# Mutating a minibinder against a nitroreductase domain-containing protein

The target is a nitroreductase domain-containing protein from Eubacteriales. Its binding site combines a hydrophobic patch on a helix, a strand with accessible backbone groups, and neighboring loops, with arginines supplying positive charge.

Target sequence, which may be one domain of the protein: MNQTIEVILKRKGTMSYTSQQICESDMEIIISAGIAGPTARNLQTRHFTIVQNKELLQQIDNGVRILMGAPTEYNALYGAPSLIITSAPIENAPFADQDCAAAVENMSLAATSLGLGSRYVVSPTRFIESEAGKTVQQALGIPQGYRCVACLIVGYDADPSQTPVSRNMDVVNYVK

Starting minibinder, 77 residues: SDEEFEARFRGLSPDELSAHIDAYLEELEAAVAAGELTDDERDFLETLAAAAEEGDGDPPYNDLFMIFRQLYRFFNR

This is the structural model for those sequences.
């Protein structure tokens, strides 16, 4: 089994992170992988916002927690020191969700190959797009006319004993 | 009450917990389609849905249980 397949199969949704920040060269690799993801008609209009500012991360986590009525111990970002937000044009982008999901998956594989943990999260987009999140949205510099679609949290895995979820193999049929 | 909820639902398997959440997510879809929610209610419920549906790997069991409690409270108010 080659290294690419090993990375794909060992990738997991990491649920706890140390506070250690990702070095710049690793983040550049992760973002490059996201940008390399396919887009409908090769439009490449999706946008990547990398949040490493601790105060903004805490505001996003607090905002999600408050919006969903969650108790104070709930952490929407699982303690991750980095959040990558994908966004896309609201208009004339019928495949924006697919384009962003492909980018997020590429970035998760890149993170796994670098020995990092990552997790696909969506609740931050709901907060950022809500009325309560307008001030945070403005601070994020997401282009006007864009909506947040999906996010990836990235950091060092604080629980390496966590394994990937079991995969349901009963979802395939052949037509031969 | 919280105590009655815990007594009734404590010990659900992960599959049972997920089934309860899925049923409420179907109710949410119906309520959105019918225009029955205020903006605040929709934000609340859709954020819970997003947290429950995120990514490869379910949220930790205790987080899913908390999400279920919030959905239960809303739909049984």
């Amino acid at each position: 089994m080659n290294q690419t397949i090993e990375v794909i199969l060992k990738r997991k949704g990491t649920m706890s992170y140390t506070s250690q920040q990702i070095c710049e060269s690793d983040m550049e690799i992760i973002i490059s992988a996201g940008i390399a993801g396919p887009t409908a008609r090769n439009l490449q209009t999706r946008h990547f916002t990398i949040v490493q500012n601790k105060e903004l991360l805490q505001q996003i986590d607090n905002g999600v927690r408050i919006l969903m009525g969650a108790p104070t111990e709930y952490n929407a970002l699982y303690g991750a020191p980095s959040l990558i937000i994908t966004s896309a044009p609201i208009e004339n982008a019928p495949f924006a969700d697919q384009d962003c999901a492909a980018a997020v998956e590429n970035m998760s594989l890149a993170a796994t190959s670098l020995g990092l943990g990552s997790r696909y999260v969506v609740s931050p987009t709901r907060f950022i797009e809500s009325e309560a999140g307008k001030t945070v949205q403005q601070a994020l510099g997401i282009p006007q006319g864009y909506r947040c679609v999906a996010c990836l949290i990235v950091g060092y895995d604080a629980d390496p004993s966590q394994t990937p979820v079991s995969r349901n193999m009963d979802v395939v049929n052949y037509v031969k | 009450s919280d105590e009655e909820f815990e007594a009734r639902f404590r010990g659900l398997s992960p599959d049972e917990l997920s089934a309860h959440i899925d049923a409420y997510l179907e109710e949410l879809e119906a309520a959105v389609a019918a225009g029955e929610l205020t903006d605040d209610e929709r934000d609340f419920l859709e954020t819970l849905a997003a947290a429950a549906e995120e990514g490869d790997g379910d949220p930790p069991y205790n987080d899913l249980f908390m999400i279920f409690r919030q959905l239960y409270r809303f739909f049984n108010r």

Helices 3 and 4 of the binder gather around target M68. The loop between them reaches target M15 and the stretch from R119 to S123.

All structures and binding outcomes here are computed predictions, not measurements. Each trial mutates the current lead, the best binder so far, and its mutations are carried forward only if they improve on it.

## Trial 1: E54V and D63Q

E54V with D63Q is predicted to be damaging. Binder E54 hydrogen-bonds to target S123 and the backbone of V122, whereas valine merely touches V122. Binder Q63 stays against target Y74 and adds a hydrogen bond to the N75 backbone. The lost glutamate bonds may outweigh that gain.

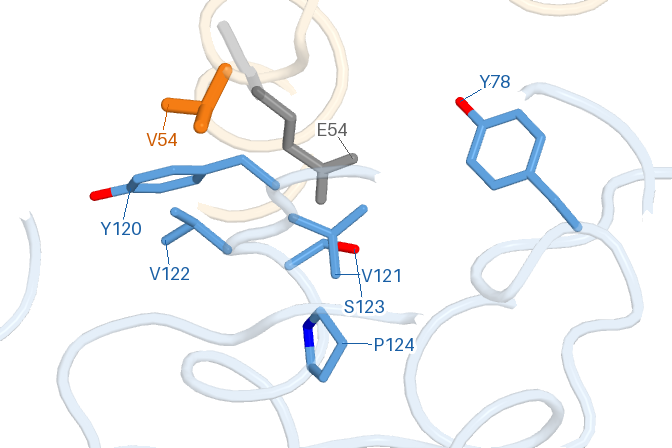
E54V near target V121, V122 and S123, with the old side chain gray, the new one orange and target residues blue. Each close-up shows one of several predicted models, with close polar atoms joined by dashes; the text follows the consensus of the predictions, so the two can differ.

## Trial 2: L48F and E54R

Together, L48F and E54R are predicted to be severely damaging. Binder L48 originally rests on target M68, and E54 bonds to target V122 and S123. The mutant cannot be placed reliably, so its contacts are unknown. Phenylalanine could crowd the methionine, and arginine cannot replace a carboxylate as a hydrogen-bond acceptor.

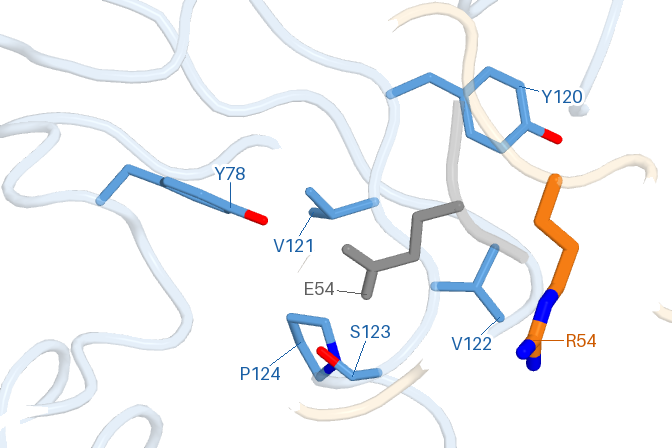
E54R beside target V121, V122 and S123.

## Trial 3: D43E and F44Y

D43E with F44Y is predicted to be advantageous, and this design becomes the current lead. The longer binder E43 reaches target S130 while retaining L67. Binder Y44 lies against target M68 as phenylalanine did, with no evident partner for its hydroxyl. Neither mutation can be credited alone.

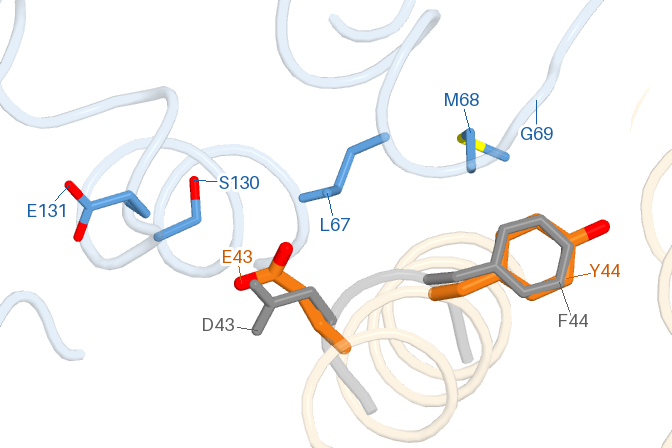
F44Y and D43E with target L67, M68 and S130.

## Trial 4: E43P and D58F

The pairing of E43P and D58F is predicted to be damaging. In the current lead, binder D58 sits against target M15 and V165 and forms a salt bridge with R119. F58 holds that arginine only through its backbone. Binder P43 loses target S130 and, lacking an amide hydrogen, may also weaken helix 3.

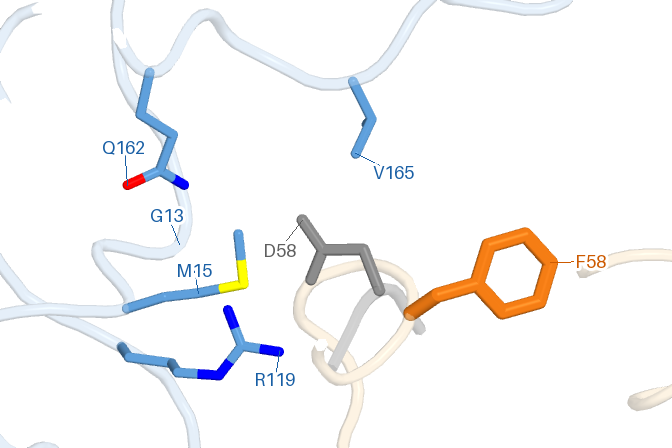
D58F among target M15, R119 and V165.

## Trial 5: E54K and M66V

Introducing E54K and M66V is predicted to be damaging. Binder K54 gives up the glutamate's hydrogen bonds and finds no lasting contact. On helix 4, V66 preserves the methionine's contacts with target A70, P71 and Y74, making binder position 54 the likelier cause.

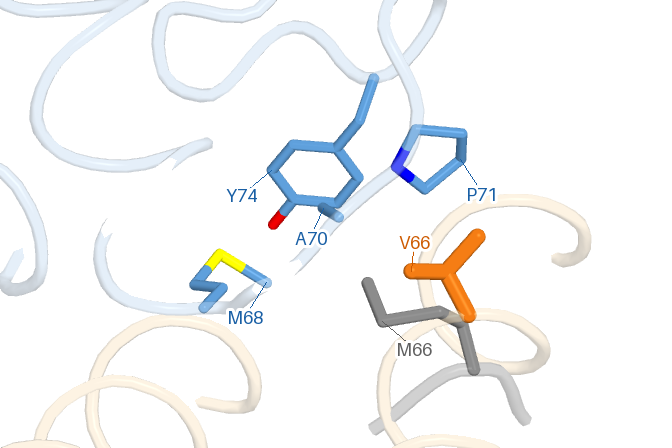
M66V facing target A70, P71 and Y74.

## Trial 6: E43G and P60L

For E43G with P60L, the predicted effect is severely damaging. Binder G43 loses target S130, scarcely reaches L67 and may loosen its own helix. L60 retains the proline's contacts with target M15 and Y78, but nearby binder D58 loses its salt bridge. Proline's rigid ring may help keep this loop in shape.

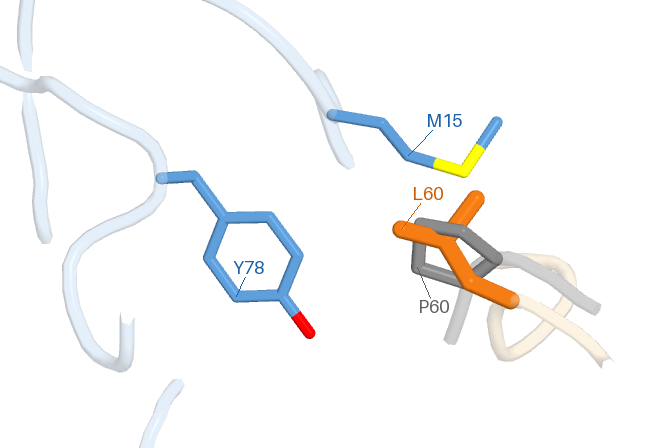
P60L beside target M15 and Y78.

## Trial 7: E43L and Q70M

E43L and Q70M are predicted to be damaging as a pair. Binder L43 still touches target L67 and S130. On helix 4, however, M70 trades the glutamine's hydrogen bonds to the target backbone at M68 and G69 for a nonpolar contact with A70. That backbone probably suits an amide partner better.

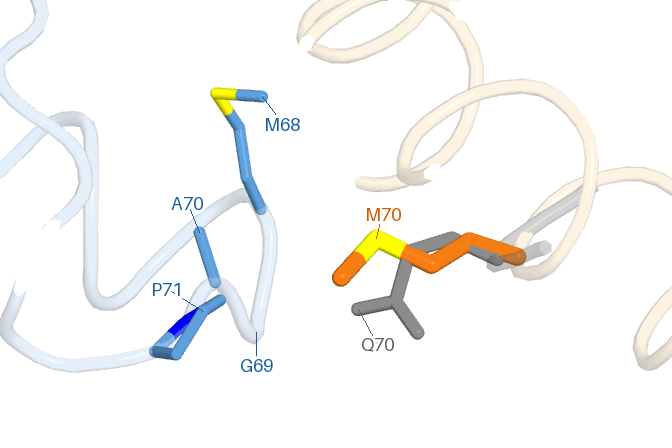
Q70M near target M68, G69 and A70.

## Trial 8: E54A and D58Q

Combining E54A with D58Q is predicted to be damaging. Binder A54 touches target V121 and V122, but a methyl group cannot make the glutamate's hydrogen bonds. Binder Q58 only grazes target M15, R119 and V165. The loop thus loses two polar attachments, either of which could matter.

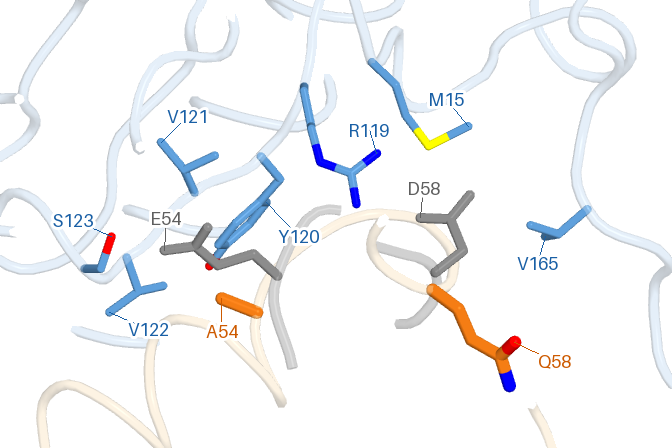
E54A and D58Q with target M15, R119, V122 and S123.

## Trial 9: P60Y and D63L

P60Y with D63L is predicted to be severely damaging. Binder Y60 keeps target M15 but loses Y78, while binder L63 adds target M15 to its contact with Y74. The binder shifts, and its E54 leaves the target backbone at V122 and S123 for a salt bridge with R11. The added bulk plausibly displaces the loop.

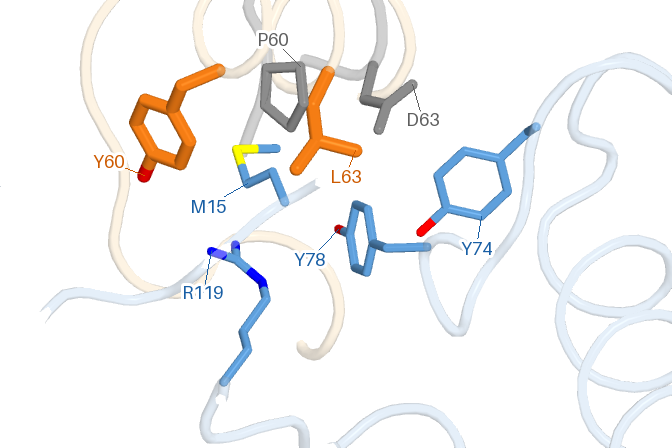
D63L and P60Y near target M15, Y74 and Y78.

## Trial 10: E43N and D63P

Making both E43N and D63P is predicted to be highly damaging. Binder N43 has only marginal contact with target L67, R126 and S130. Binder P63 still meets target Y74, but proline may distort helix 4. In the adjacent loop, D56 loses target V165 and D58 loses target M15.

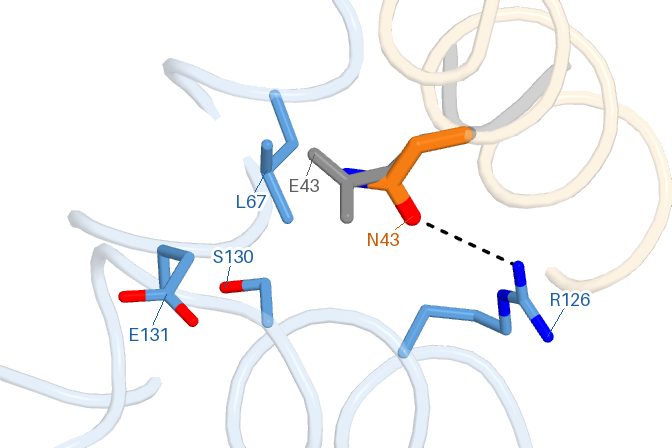
E43N near target L67, R126 and S130.

## Trial 11: Y44F and D58E

The combination of Y44F and D58E is predicted to be damaging. Binder F44 remains on target M68. Binder E58 keeps its charge yet loses target M15, V165 and the R119 salt bridge, bonding to the arginine only through its backbone. One extra methylene may be too much here, although the missing tyrosine hydroxyl could also contribute.

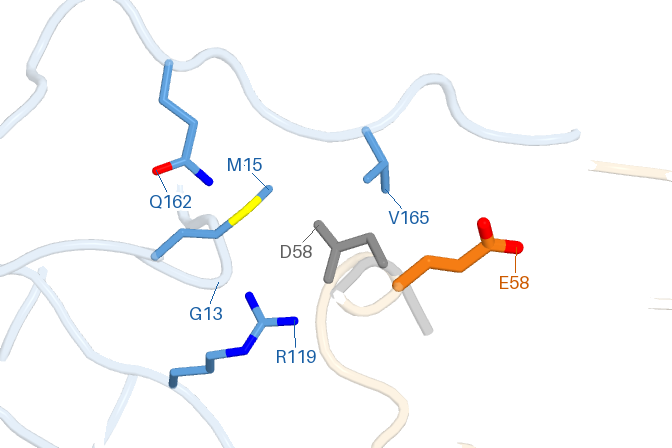
D58E among target M15, R119 and V165.

## Trial 12: D58N and P59I

D58N with P59I is predicted to be tolerated, and the current lead is unchanged. Binder N58 retains target M15 and V165 and hydrogen-bonds to R119 and the G13 backbone. I59, like the proline it replaces, hardly engages the target. Set beside the glutamate and glutamine variants, this suggests that a short polar side chain matters more than charge at binder position 58.

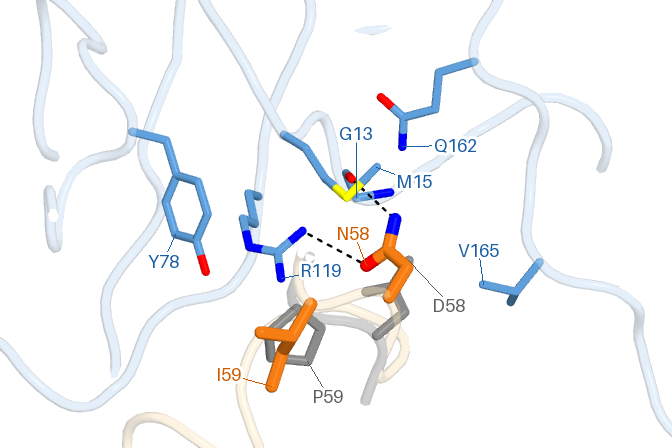
D58N and P59I with target G13, M15, Y78 and R119.

## Trial 13: P60L and I67M

Paired with I67M, P60L is predicted to be severely damaging. In the current lead, binder P60 meets target M15 and Y78, and binder I67 meets target M68. No dependable arrangement emerges for the mutant, so contacts cannot explain the result. It does echo the earlier replacements of P60.

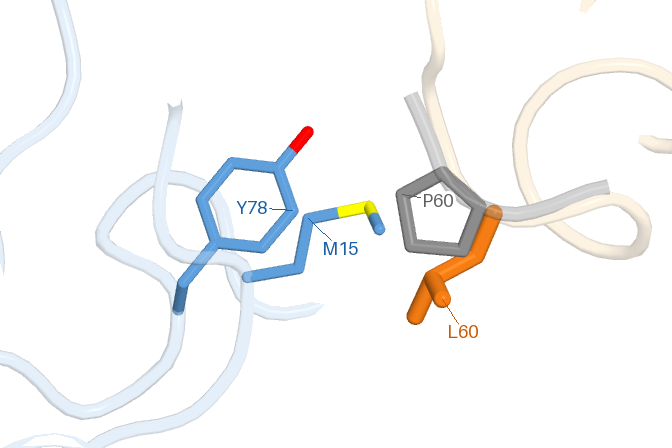
P60L next to target M15 and Y78.

## Trial 14: E43D and E54F

E43D with E54F is predicted to be damaging. The shorter binder D43 only brushes target L67 and S130. Binder F54 lies against target Y120 and V122 without the glutamate's hydrogen bonds, and binder D58 loses its salt bridge. Aromatic contact appears a poor substitute for these polar interactions.

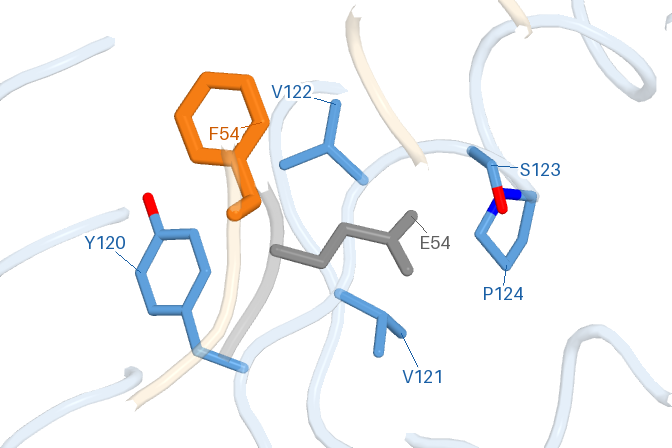
E54F beside target Y120, V122 and S123.

## Trial 15: E46K and D58I

The joint effect of E46K and D58I is predicted to be damaging. Charge reversal at binder position 46, on helix 3, removes a salt bridge with target R126 and puts like charges together. Binder I58 loses target M15, V165 and the R119 salt bridge, leaving only a backbone hydrogen bond to that arginine. Either mutation could be responsible.

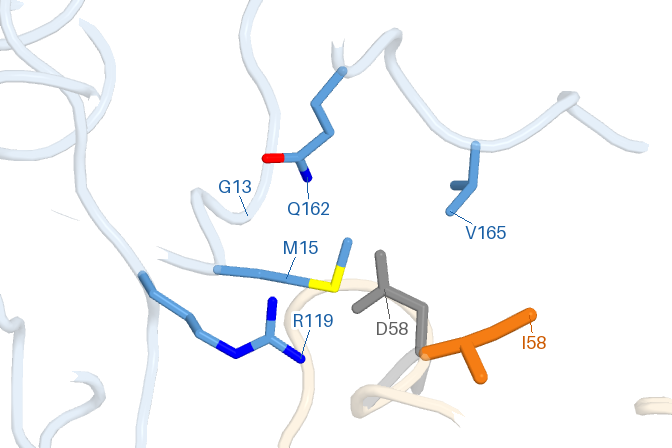
D58I among target M15, R119 and V165.

## Trial 16: D39R and T47V

Together, D39R and T47V are predicted to be advantageous, and both enter the current lead. Binder D39 has no stable target contact, whereas the long, positive R39 reaches the acidic target E131. Binder V47 keeps the threonine's contacts with target L67, M68 and R126 and adds S123; exchanging a hydroxyl for a methyl probably suits this partly hydrophobic spot. Between them on helix 3, E43 leaves target L67 and hydrogen-bonds to the E131 backbone. The two mutations' contributions cannot be separated.

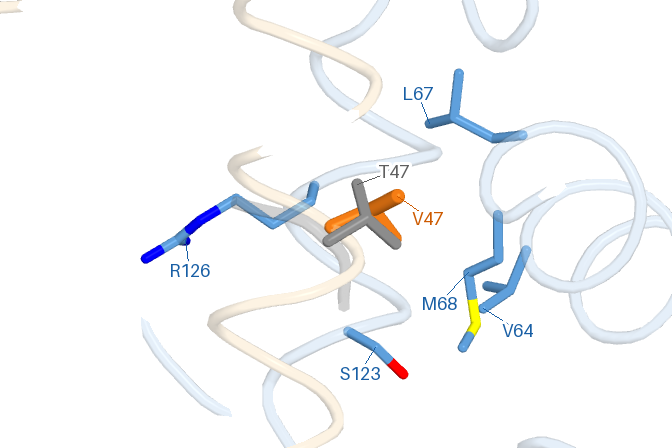
T47V among target L67, M68, S123 and R126.

## Trial 17: Y44F and D63E

Y44F with D63E is predicted to be damaging. Binder F44 keeps target M68, and binder E63 keeps target Y74 while gaining a hydrogen bond to Y78. However, binder D58 loses target M15 and the R119 salt bridge. The cost may lie in that loop or in Y44F, which this trial shares with trial 11.

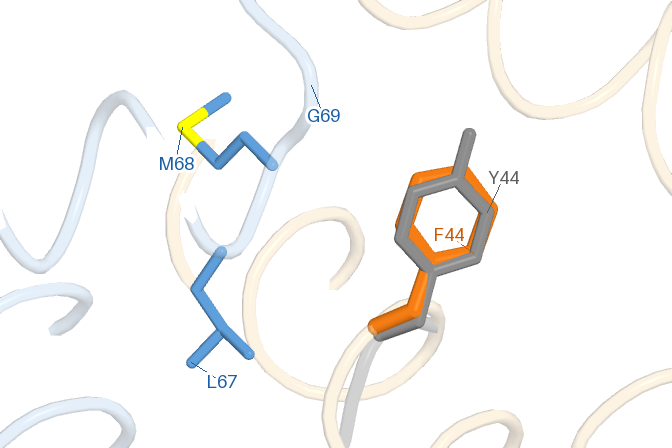
Y44F beside target L67, M68 and G69.

## Trial 18: E43D and P59L

E43D and P59L are predicted to be tolerated, but bring no clear gain and are not kept. Binder D43 preserves the contact with target S130 and the hydrogen bond to the E131 backbone, so either acid seems to serve in this background. Binder L59 stays peripheral, just skimming target Y78 and R119.

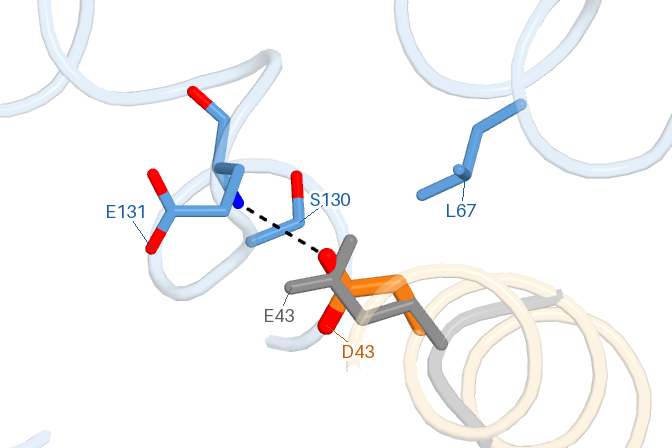
E43D near target L67, S130 and E131.

## The final design

The best design comes from trial 16 and carries D39R, D43E, F44Y and T47V. It is predicted to be far better than the starting binder, with a confidently modelled interface.

Final sequence: SDEEFEARFRGLSPDELSAHIDAYLEELEAAVAAGELTRDEREYLEVLAAAAEEGDGDPPYNDLFMIFRQLYRFFNR

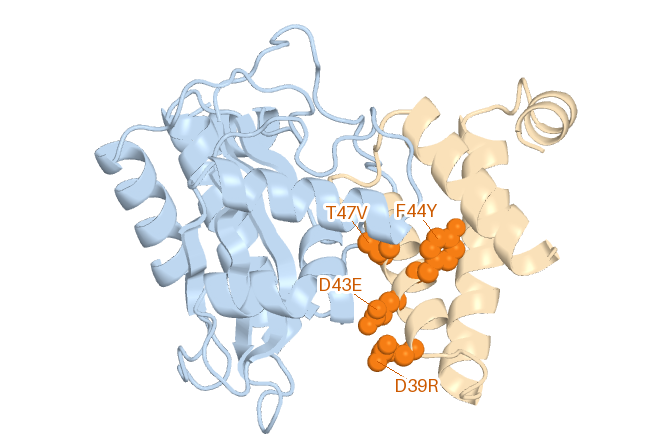
The final complex, with the target pale blue, the binder pale orange and side chains that differ from the start as orange spheres.

## What this target wants from a binder

Because mutations come in pairs throughout, preferences at single positions are inferences.

On binder helix 3, the predictions favor largely hydrophobic side chains around target M68, supplied by Y44, V47, L48 and A51. Tyrosine appears preferable to phenylalanine at position 44, though the contacts do not show why. Toward target S130 and E131, the favored combination is arginine at binder position 39 and an acid at 43.

In the binder loop, they favor glutamate at 54 to bond with the target backbone at V122 and S123, a short aspartate or asparagine at 58 facing target R119, and proline at 60 against target M15 and Y78. Binder G55 and D56 add polar links to target Y120 and R11, respectively, while binder position 59 accepts isoleucine or leucine.

On helix 4, the favored design keeps D63 and M66 against target Y74, I67 against target M68, and the Q70 amide bonded to the target backbone.

The predictions argue against nonpolar or positive residues at binder position 54, longer or hydrophobic ones at 58, replacing P60, and putting proline or glycine at the helical positions tested. A new contact seldom appears to repay the loss of the loop's polar attachments.